# Side-chain swaps in a minibinder against the N-acetyl-galactosamine protein target

Target sequence: MLGVIISGHGGFASGMEKAMLQIVGLQDQVQAIDFPEESTSELLESQFKKAFAKVDSGDGVIFLTDLLGGTPFRTASMIALEKEKVEVITGCNLQMILESLLERDELTISDFKEFSLASGHRGMTSLKDELQKSKEPQKEDEDGI

Starting binder: RRRLRRNEDGAVELTFEELEEDFEELEGYSPEEVFQYYKRQAKEEGWSPSTRRLFFKGLVMRQ

Modelled complex:
């Protein structure tokens, strides 16, 4: 099964982990690593390598980070460039994380990347847009067998 | 067990109301137990992508 490492600024990763535990419970092969103000890229790299060893089963490892171009993203990217079966996905929201964990055991790295990005986008909407959806004509989309 | 309706790909389609019955039976179960139920049920019944998304919606609405 794919391993997952969540990382971001301040309490991003630990906050996402707490929300994950509340909604879907304990998850195997998941590690959350914060990048707080007192941290450094060198410390973070050491933490990522230890987490990698804990979550890797040989099927691949996914890094989920908060901000494109931030230290968690760049540090994860350096590891991904040195290894096979490693991907870095950034701009993560809780919907991306949760939907991806629900489907993780059926996905390759490439499929996981495509799925998780689509999931994140599905979770990004507004009240105005949601209200507009309720005004649109509904389609019947059910084919019974 | 419920009757299973299938789409063109042979995947099971459930309504949100049908999934609500699952959540009623899961009342009092831990989040981990509900997750394990999802993994087993979606695989054994062959749930469509849309049914899986509806389960996720139901999971979120219980929060």
């Amino acid at each position: 099964m794919l391993g997952v490492i969540i990382s971001g600024h301040g309490g991003f990763a630990s906050g996402m982990e707490k929300a994950m535990l509340q909604i879907v419970g304990l998850q195997d092969q998941v590690q959350a690593i914060d990048f707080p103000e007192e941290s450094t890229s060198e410390l973070l790299e050491s933490q990522f390598k230890k987490a990698f060893a804990k979550v890797d089963s040989g099927d691949g490892v996914i890094f989920l980070t908060d901000l494109l171009g931030g230290t968690p993203f760049r540090t994860a990217s350096m590891i991904a460039l040195e290894k096979e079966k490693v991907e870095v996905i950034t701009g993560c929201n809780l919907q991306m994380i949760l939907e991806s964990l629900l489907e993780r055991d059926e996905l390759t790295i490439s499929d996981f990347k495509e799925f998780s990005l689509a999931s994140g986008h599905r979770g990004m909407t507004s009240l105005k847009d949601e209200l507009q959806k309720s005004k649109e004509p509904q389609k019947e989309d059910e084919d019974g067998i | 067990r419920r009757r299973l309706r299938r789409n063109e790909d042979g995947a099971v389609e459930l309504t949100f109301e049908e999934l609500e019955e699952d959540f009623e039976e899961l009342e009092g179960y831990s989040p981990e137990e509900v997750f394990q139920y999802y993994k087993r049920q979606a695989k054994e019944e062959g749930w469509s992508p849309s049914t899986r998304r509806l389960f996720f919606k139901g999971l979120v609405m219980r929060q």

All structures and outcomes here are computed predictions, with no binding measured.

## Mutant 1: Ala42Arg

Given Ala42Arg, the binder is expected to roughly equal the starting design in binding. On binder helix 2, alanine has no steady contact, while arginine forms salt bridges with target Glu103, Asp105 and Glu106 and hydrogen-bonds to the Leu102 backbone. Losses elsewhere, including binder Lys39's bridge to Asp105, may offset this.

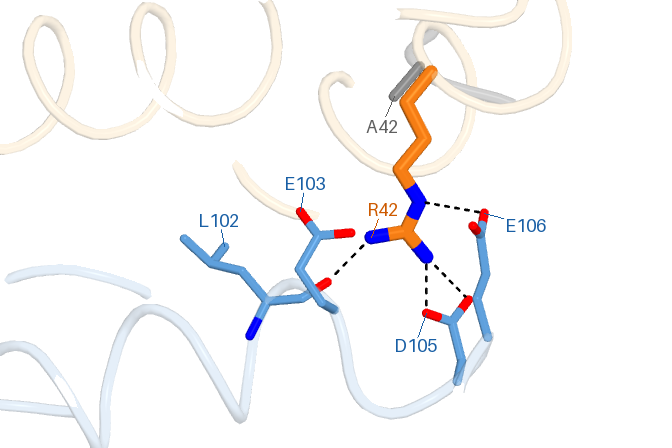
Ala42Arg beside target Leu102, Glu103, Asp105 and Glu106, with the old side chain gray, the new orange and target residues blue. The close-ups each come from a single predicted structure, whose polar contacts are dashed; a bond that most other predictions lack is treated as absent in the text.

## Mutant 2: Arg6Met + Glu8Tyr + Glu32Asp + Leu59Tyr

Compared with the starting design, this mutant shows a large loss of predicted affinity. It cannot be placed reliably on the target. Binder Leu59 originally rests against target Ile23, Glu32 only grazes the surface, and the two loop positions lack steady contacts. No single swap can be blamed.

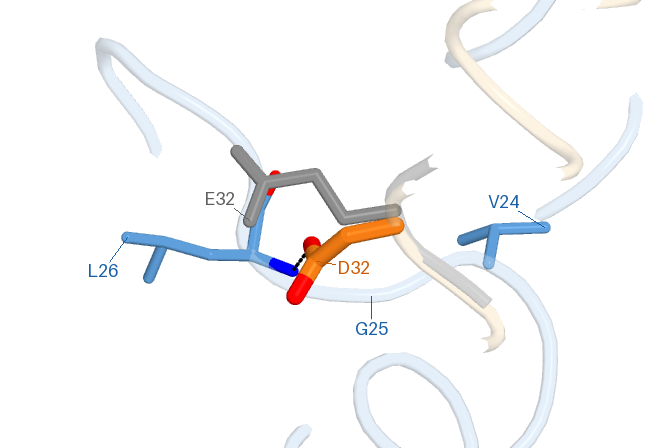
Glu32Asp near target Val24, Gly25 and Leu26.

## Mutant 3: Arg52Asn

The predicted effect of Arg52Asn on binding, judged against the starting design, is a large reduction. Arg52, on binder helix 3, pairs with target Glu103 and Glu106. Short, neutral asparagine cannot form those salt bridges, which probably explains why no dependable binding position emerges.

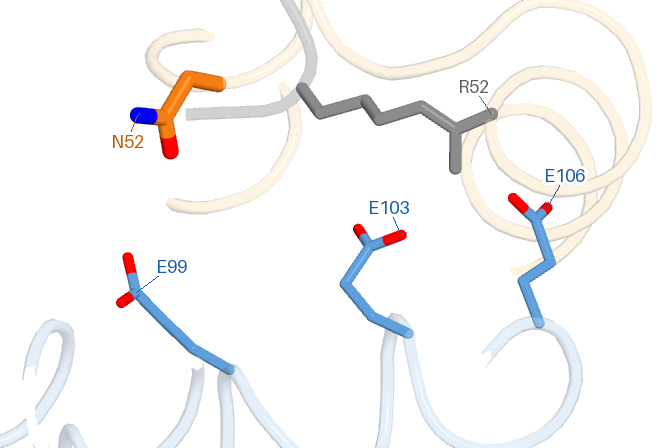
Arg52Asn, laid onto the earlier pose, near target Glu99, Glu103 and Glu106.

## Mutant 4: Glu8Leu + Glu13Tyr + Glu32Lys + Phe56Trp

This form is predicted to perform far worse than the starting design, and its placement is uncertain. Phe56, on binder helix 3, normally lies against target Gln95, Leu98, Glu99 and Leu102. Tryptophan might crowd that site, but the swaps also remove three negative charges from positions with little or no contact.

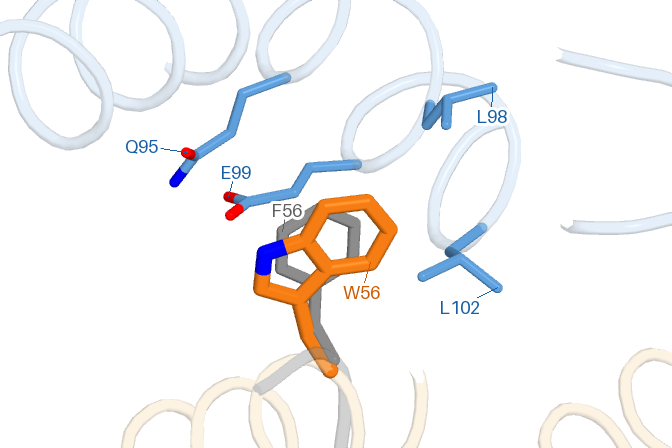
Phe56Trp beside target Gln95, Leu98, Glu99 and Leu102.

## Mutant 5: Gln63Asn

With Gln63Asn, the binder is expected to bind about as well as the starting design. Either amide at the binder's final position touches target Ile23, so the shorter chain seems sufficient. Binder Tyr38 also gains packing against target Glu103.

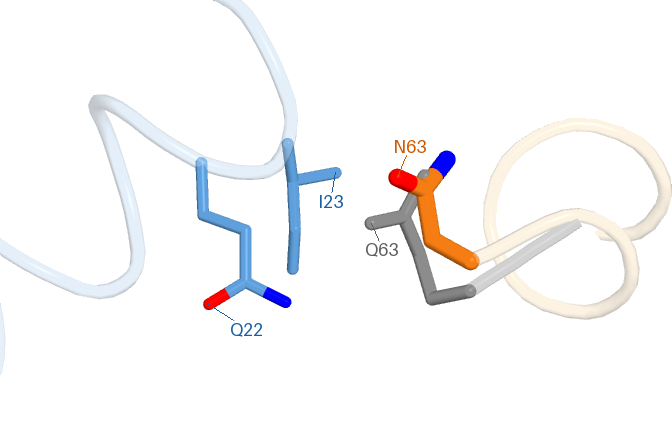
Gln63Asn near target Gln22 and Ile23.

## Mutant 6: Pro31Gly

Relative to the starting design, Pro31Gly shows essentially no change in predicted affinity. Proline on binder helix 2 sits against target Gln22 and Val24, whereas glycine only brushes that stretch. The lost packing may matter little, or a new salt bridge from binder Lys39 to target Glu106 may compensate.

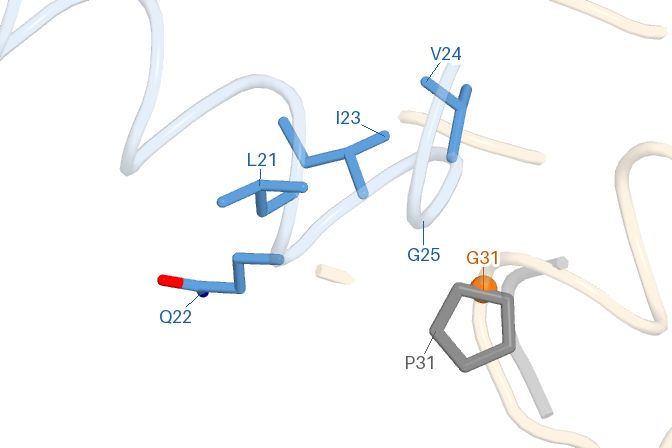
Pro31Gly beside target residues Leu21 through Gly25.

## Mutant 7: Phe35Thr

The predicted effect of Phe35Thr, judged against the starting design, is an improvement. Phenylalanine on binder helix 2 contacts target Val24, Gln27 and Leu102. Threonine keeps the Leu102 contact and hydrogen-bonds to the Val24 backbone, suggesting that a small polar residue suits this helix end. Binder Tyr38 gains packing against target Glu103, while Phe56 loses Leu102. This becomes the best design so far.

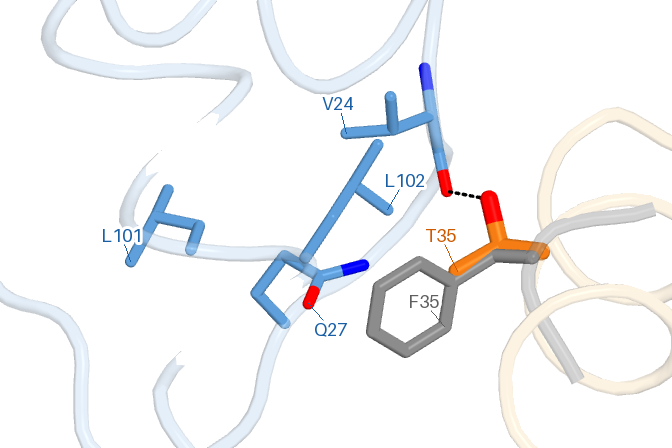
Phe35Thr among target Val24, Gln27, Leu101 and Leu102.

## Mutant 8: Ala42Arg

Added to the Thr35 design, Ala42Arg is predicted to perform on a par with it. Arginine again reaches target Glu103, Asp105, Glu106 and the Leu102 backbone, where alanine makes no lasting contact. Exposed salt bridges may barely repay the cost of displacing water. The swap is not kept.

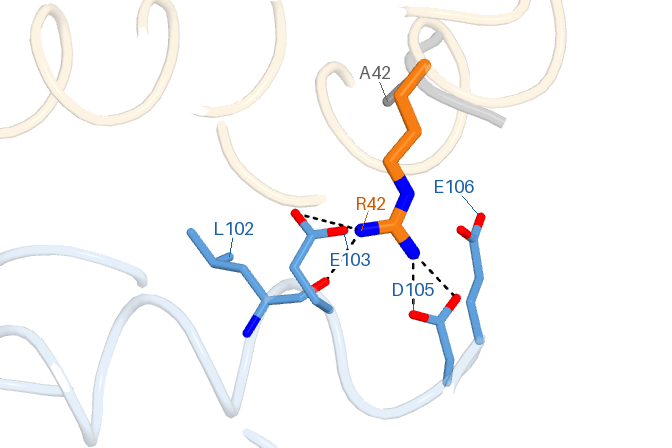
Ala42Arg facing target Leu102, Glu103, Asp105 and Glu106.

## Mutant 9: Asp9Arg + Phe23Ile + Pro31Ala + Thr35Tyr

Given these swaps, the mutant is expected to fall far short of the best design so far. No reliable complex emerges. Tyrosine replaces the threonine that bonds to the target's Val24 backbone, a plausible cost. However, binder Pro31 also changes, as do positions 9 and 23 away from the interface, leaving the cause open.

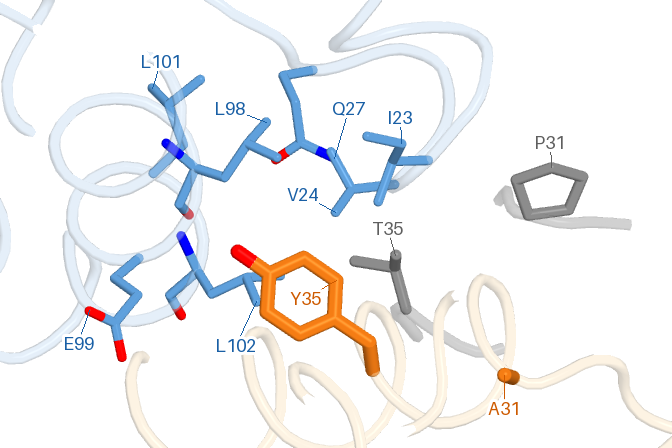
Thr35Tyr and Pro31Ala, laid onto the earlier pose, near target Ile23, Val24, Gln27 and Leu102.

## Mutant 10: Phe56Gln

Compared with the best design so far, Phe56Gln shows a large drop in predicted affinity. Glutamine gives up the ring's contacts with target Gln95, Leu98 and Glu99, instead touching Leu102 and hydrogen-bonding to Glu103. Binder Tyr38 loses its packing against Glu103. One hydrogen bond apparently cannot replace a broad aromatic face.

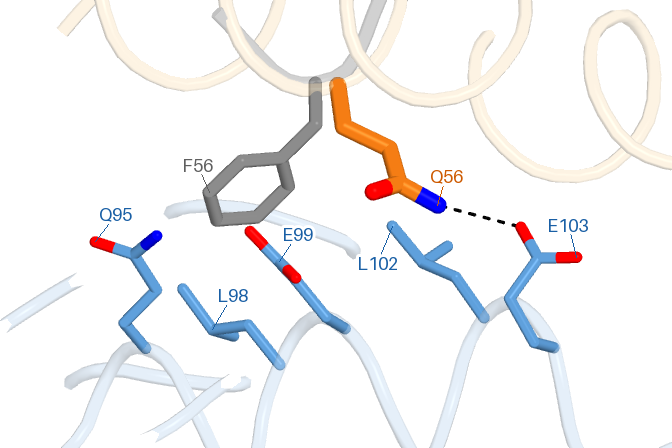
Phe56Gln near target Gln95, Leu98, Glu99, Leu102 and Glu103.

## Mutant 11: Glu18Asp

The computed effect of Glu18Asp, judged against the best design so far, is neutral. Neither residue on binder helix 1 steadily contacts the target, and the charge is conserved. Binder Phe56 regains target Leu102 without evident benefit.

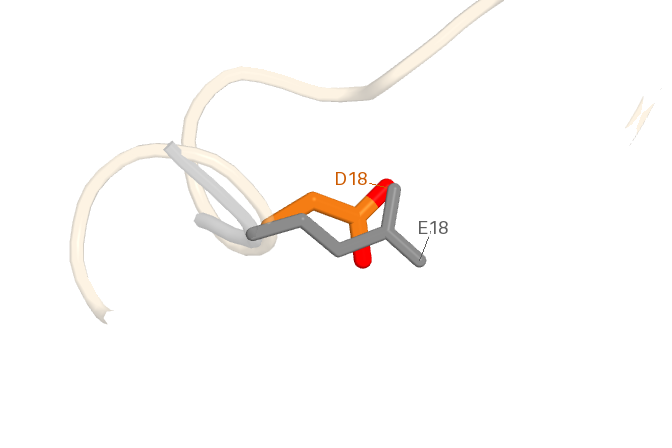
Glu18Asp, with no target residue close enough to draw.

## Mutant 12: Lys39Val

The Lys39Val form is predicted to perform worse than the best design so far. Lysine on binder helix 2 lies against target Leu102, which valine scarcely reaches. The loss may reflect shorter reach, removal of positive charge near an acidic surface, or valine's poor fit in helices.

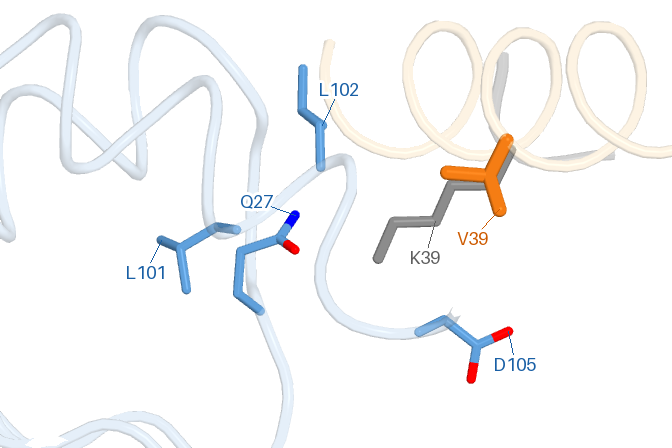
Lys39Val near target Gln27, Leu101, Leu102 and Asp105.

## Mutant 13: Glu8Ala + Asp9Arg + Leu19Ile + Ala42Arg

Given these swaps, the mutant is expected to surpass the best design so far. Binder Arg42 adds salt bridges to target Glu103, Asp105 and Glu106 and a hydrogen bond to the Leu102 backbone, and binder Leu59 settles against target Ile23. The loop swaps and Ile19 on helix 1 make no steady contacts.

Ala42Arg alone is neutral, so the gain seems to need at least one of its companions, perhaps through a more positive overall charge or a subtly altered fold. All four carry forward with Thr35.

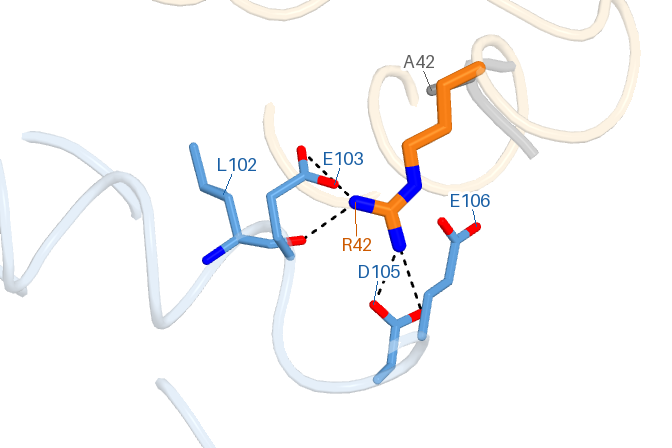
Ala42Arg beside target Leu102, Glu103, Asp105 and Glu106.

## Mutant 14: Arg42Leu

Compared with the new best design so far, Arg42Leu shows a large loss of predicted affinity. Leucine cannot supply arginine's salt bridges or side-chain hydrogen bond, and the binder's placement becomes uncertain. Since alanine is tolerated in earlier designs, a bulky nonpolar group beside the target's acids may add its own penalty.

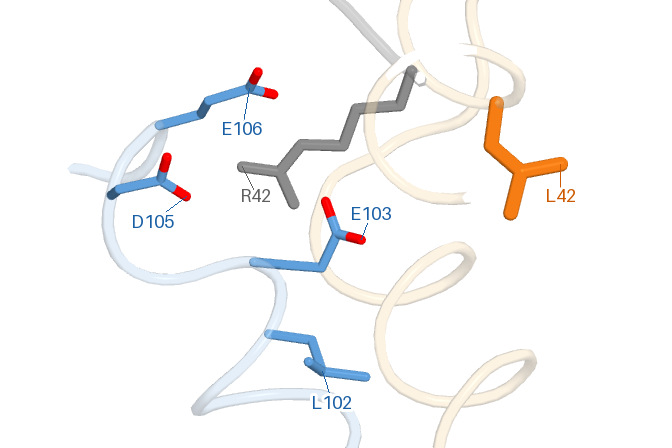
Arg42Leu, laid onto the earlier pose, near target Leu102, Glu103, Asp105 and Glu106.

## Mutant 15: Phe56Tyr

The predicted effect of Phe56Tyr, judged against the best design so far, is neutral. Tyrosine preserves the ring's contacts with target Gln95, Leu98 and Glu99, and the site appears to accommodate the hydroxyl without rewarding it.

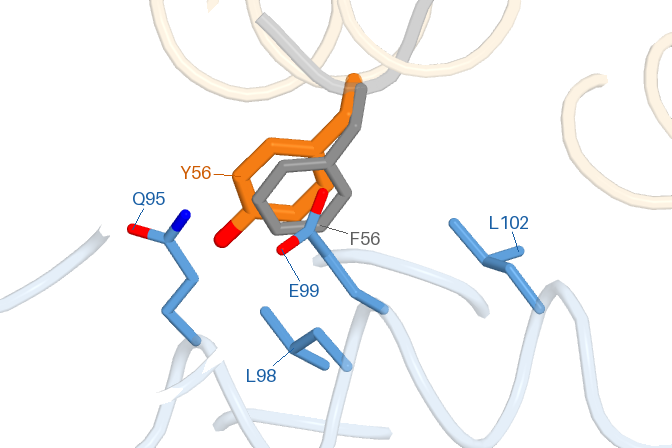
Phe56Tyr against target Gln95, Leu98, Glu99 and Leu102.

## Mutant 16: Phe56Gln

In this background, the Phe56Gln form is predicted to perform far worse than the best design so far. Without the ring against target Gln95, Leu98 and Glu99, no trustworthy binding position emerges. Alongside the tyrosine result, this suggests aromatic packing anchors binder helix 3.

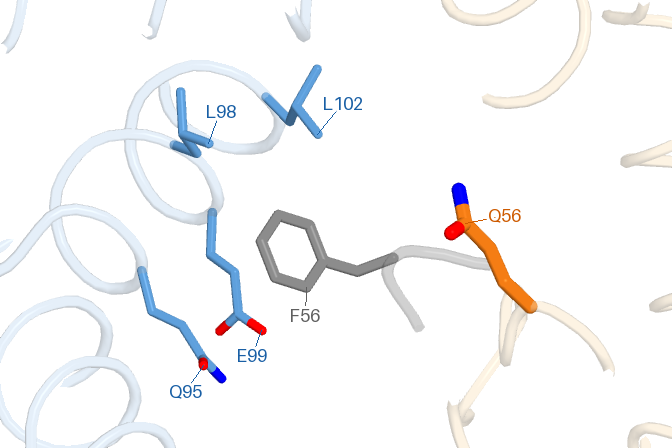
Phe56Gln, laid onto the earlier pose, near target Gln95, Leu98, Glu99 and Leu102.

## Mutant 17: Glu32Arg + Thr35Ser + Phe56Met + Leu59Val

With these swaps, the mutant is expected to fall short of the best design so far. Binder Arg32 gains a hydrogen bond to the target's Leu26 backbone. Ser35 keeps the bond to target Val24 but loses Leu102, and both it and binder Lys39 bond to target Gln27. Meanwhile, Met56 trades the ring's contacts for target Leu102, and Val59 hardly reaches target Ile23. Lost packing may outweigh the polar gains, though no swap is isolated.

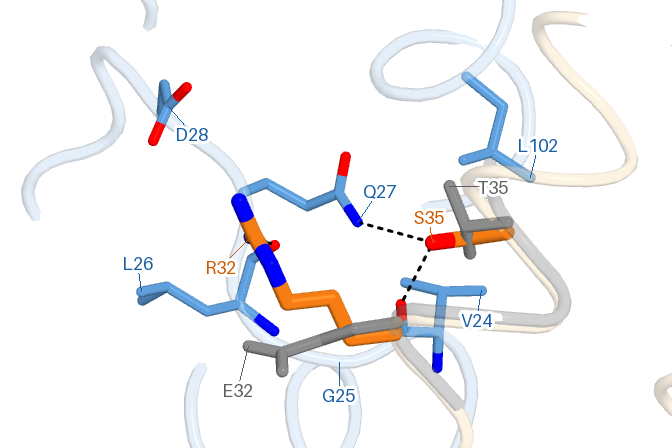
Thr35Ser and Glu32Arg near target Val24, Leu26, Gln27 and Leu102.

## Mutant 18: Lys39Arg

Compared with the best design so far, Lys39Arg shows little change in predicted affinity. Lysine now only skims the target, while arginine hydrogen-bonds to target Gln27 and the Leu101 backbone. It also approaches target Arg104, whose like charge may cancel the benefit.

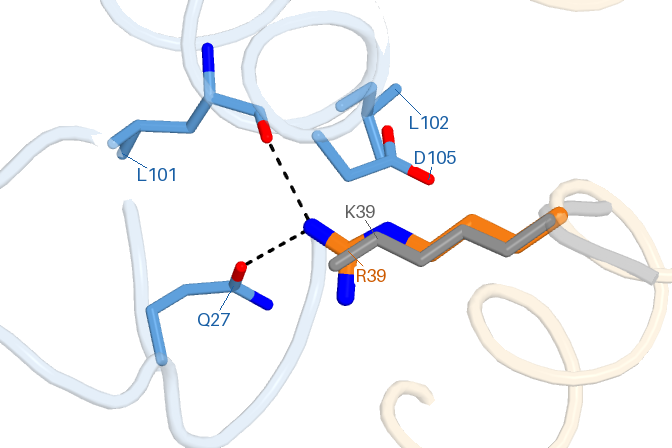
Lys39Arg near target Gln27, Leu101, Leu102 and Asp105.

## Mutant 19: Glu32Asp + Lys39Glu + Arg53Gln + Gln63Asn

The predicted effect of these swaps, judged against the best design so far, is a large reduction. Binder Asp32 bonds to the target's Leu26 backbone, Gln53 touches target Arg122 without the former like-charge pairing, and Asn63 retains target Ile23. However, binder Glu39 has no steady contact, and Tyr38 loses target Leu102. Charge reversal at 39 is a plausible but unisolated cause.

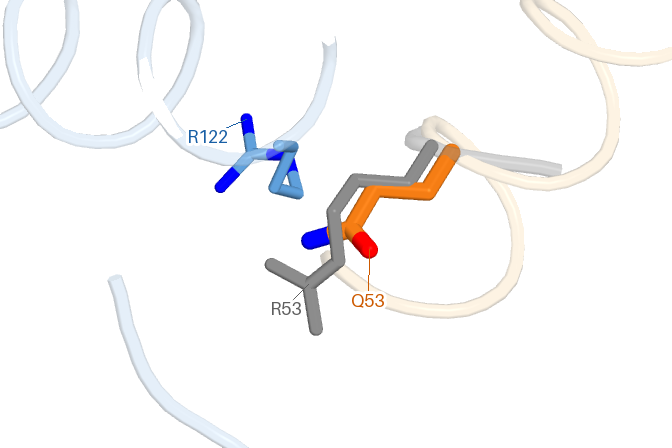
Arg53Gln beside target Arg122.

## The best design and what the target wants

Mutant 13 is the best overall, carrying Glu8Ala + Asp9Arg + Leu19Ile + Phe35Thr + Ala42Arg. It is predicted to bind far better than the starting design, with a confidently modelled interface.

Final binder: RRRLRRNARGAVELTFEEIEEDFEELEGYSPEEVTQYYKRQRKEEGWSPSTRRLFFKGLVMRQ

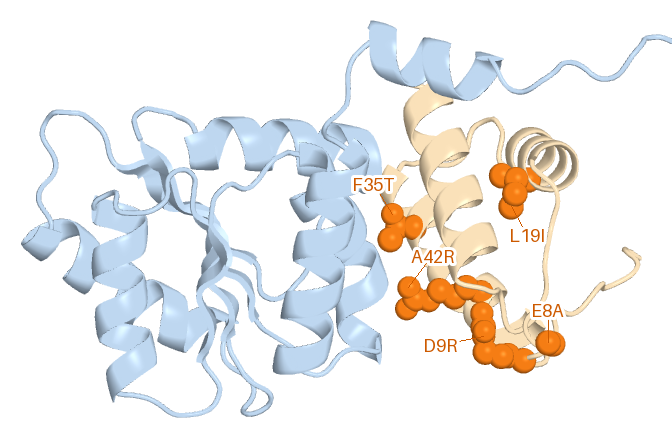
The final complex, with the target pale blue, the binder pale orange and side chains that differ from the start as orange spheres.

The predictions favor positive charge facing the target's acidic patch. Binder Arg52 pairs with Glu103 and Glu106, and Arg42 reaches both plus Asp105, although adding it improves predicted binding only alongside other swaps. Position 39 does best with a long basic side chain, lysine or arginine.

They also favor phenylalanine or tyrosine at binder position 56, against target Gln95, Leu98 and Glu99, and threonine at 35, bonding to the target's Val24 backbone. Binder Tyr38 covers target Leu102 and Glu103, and Leu59 meets target Ile23, though neither is tested alone. Binder positions 18, 31 and 63 tolerate the smaller residues tried.

The predictions argue against asparagine at 52, glutamine at 56, leucine at 42 and valine at 39, and against assuming that extra hydrogen bonds will make up for lost packing.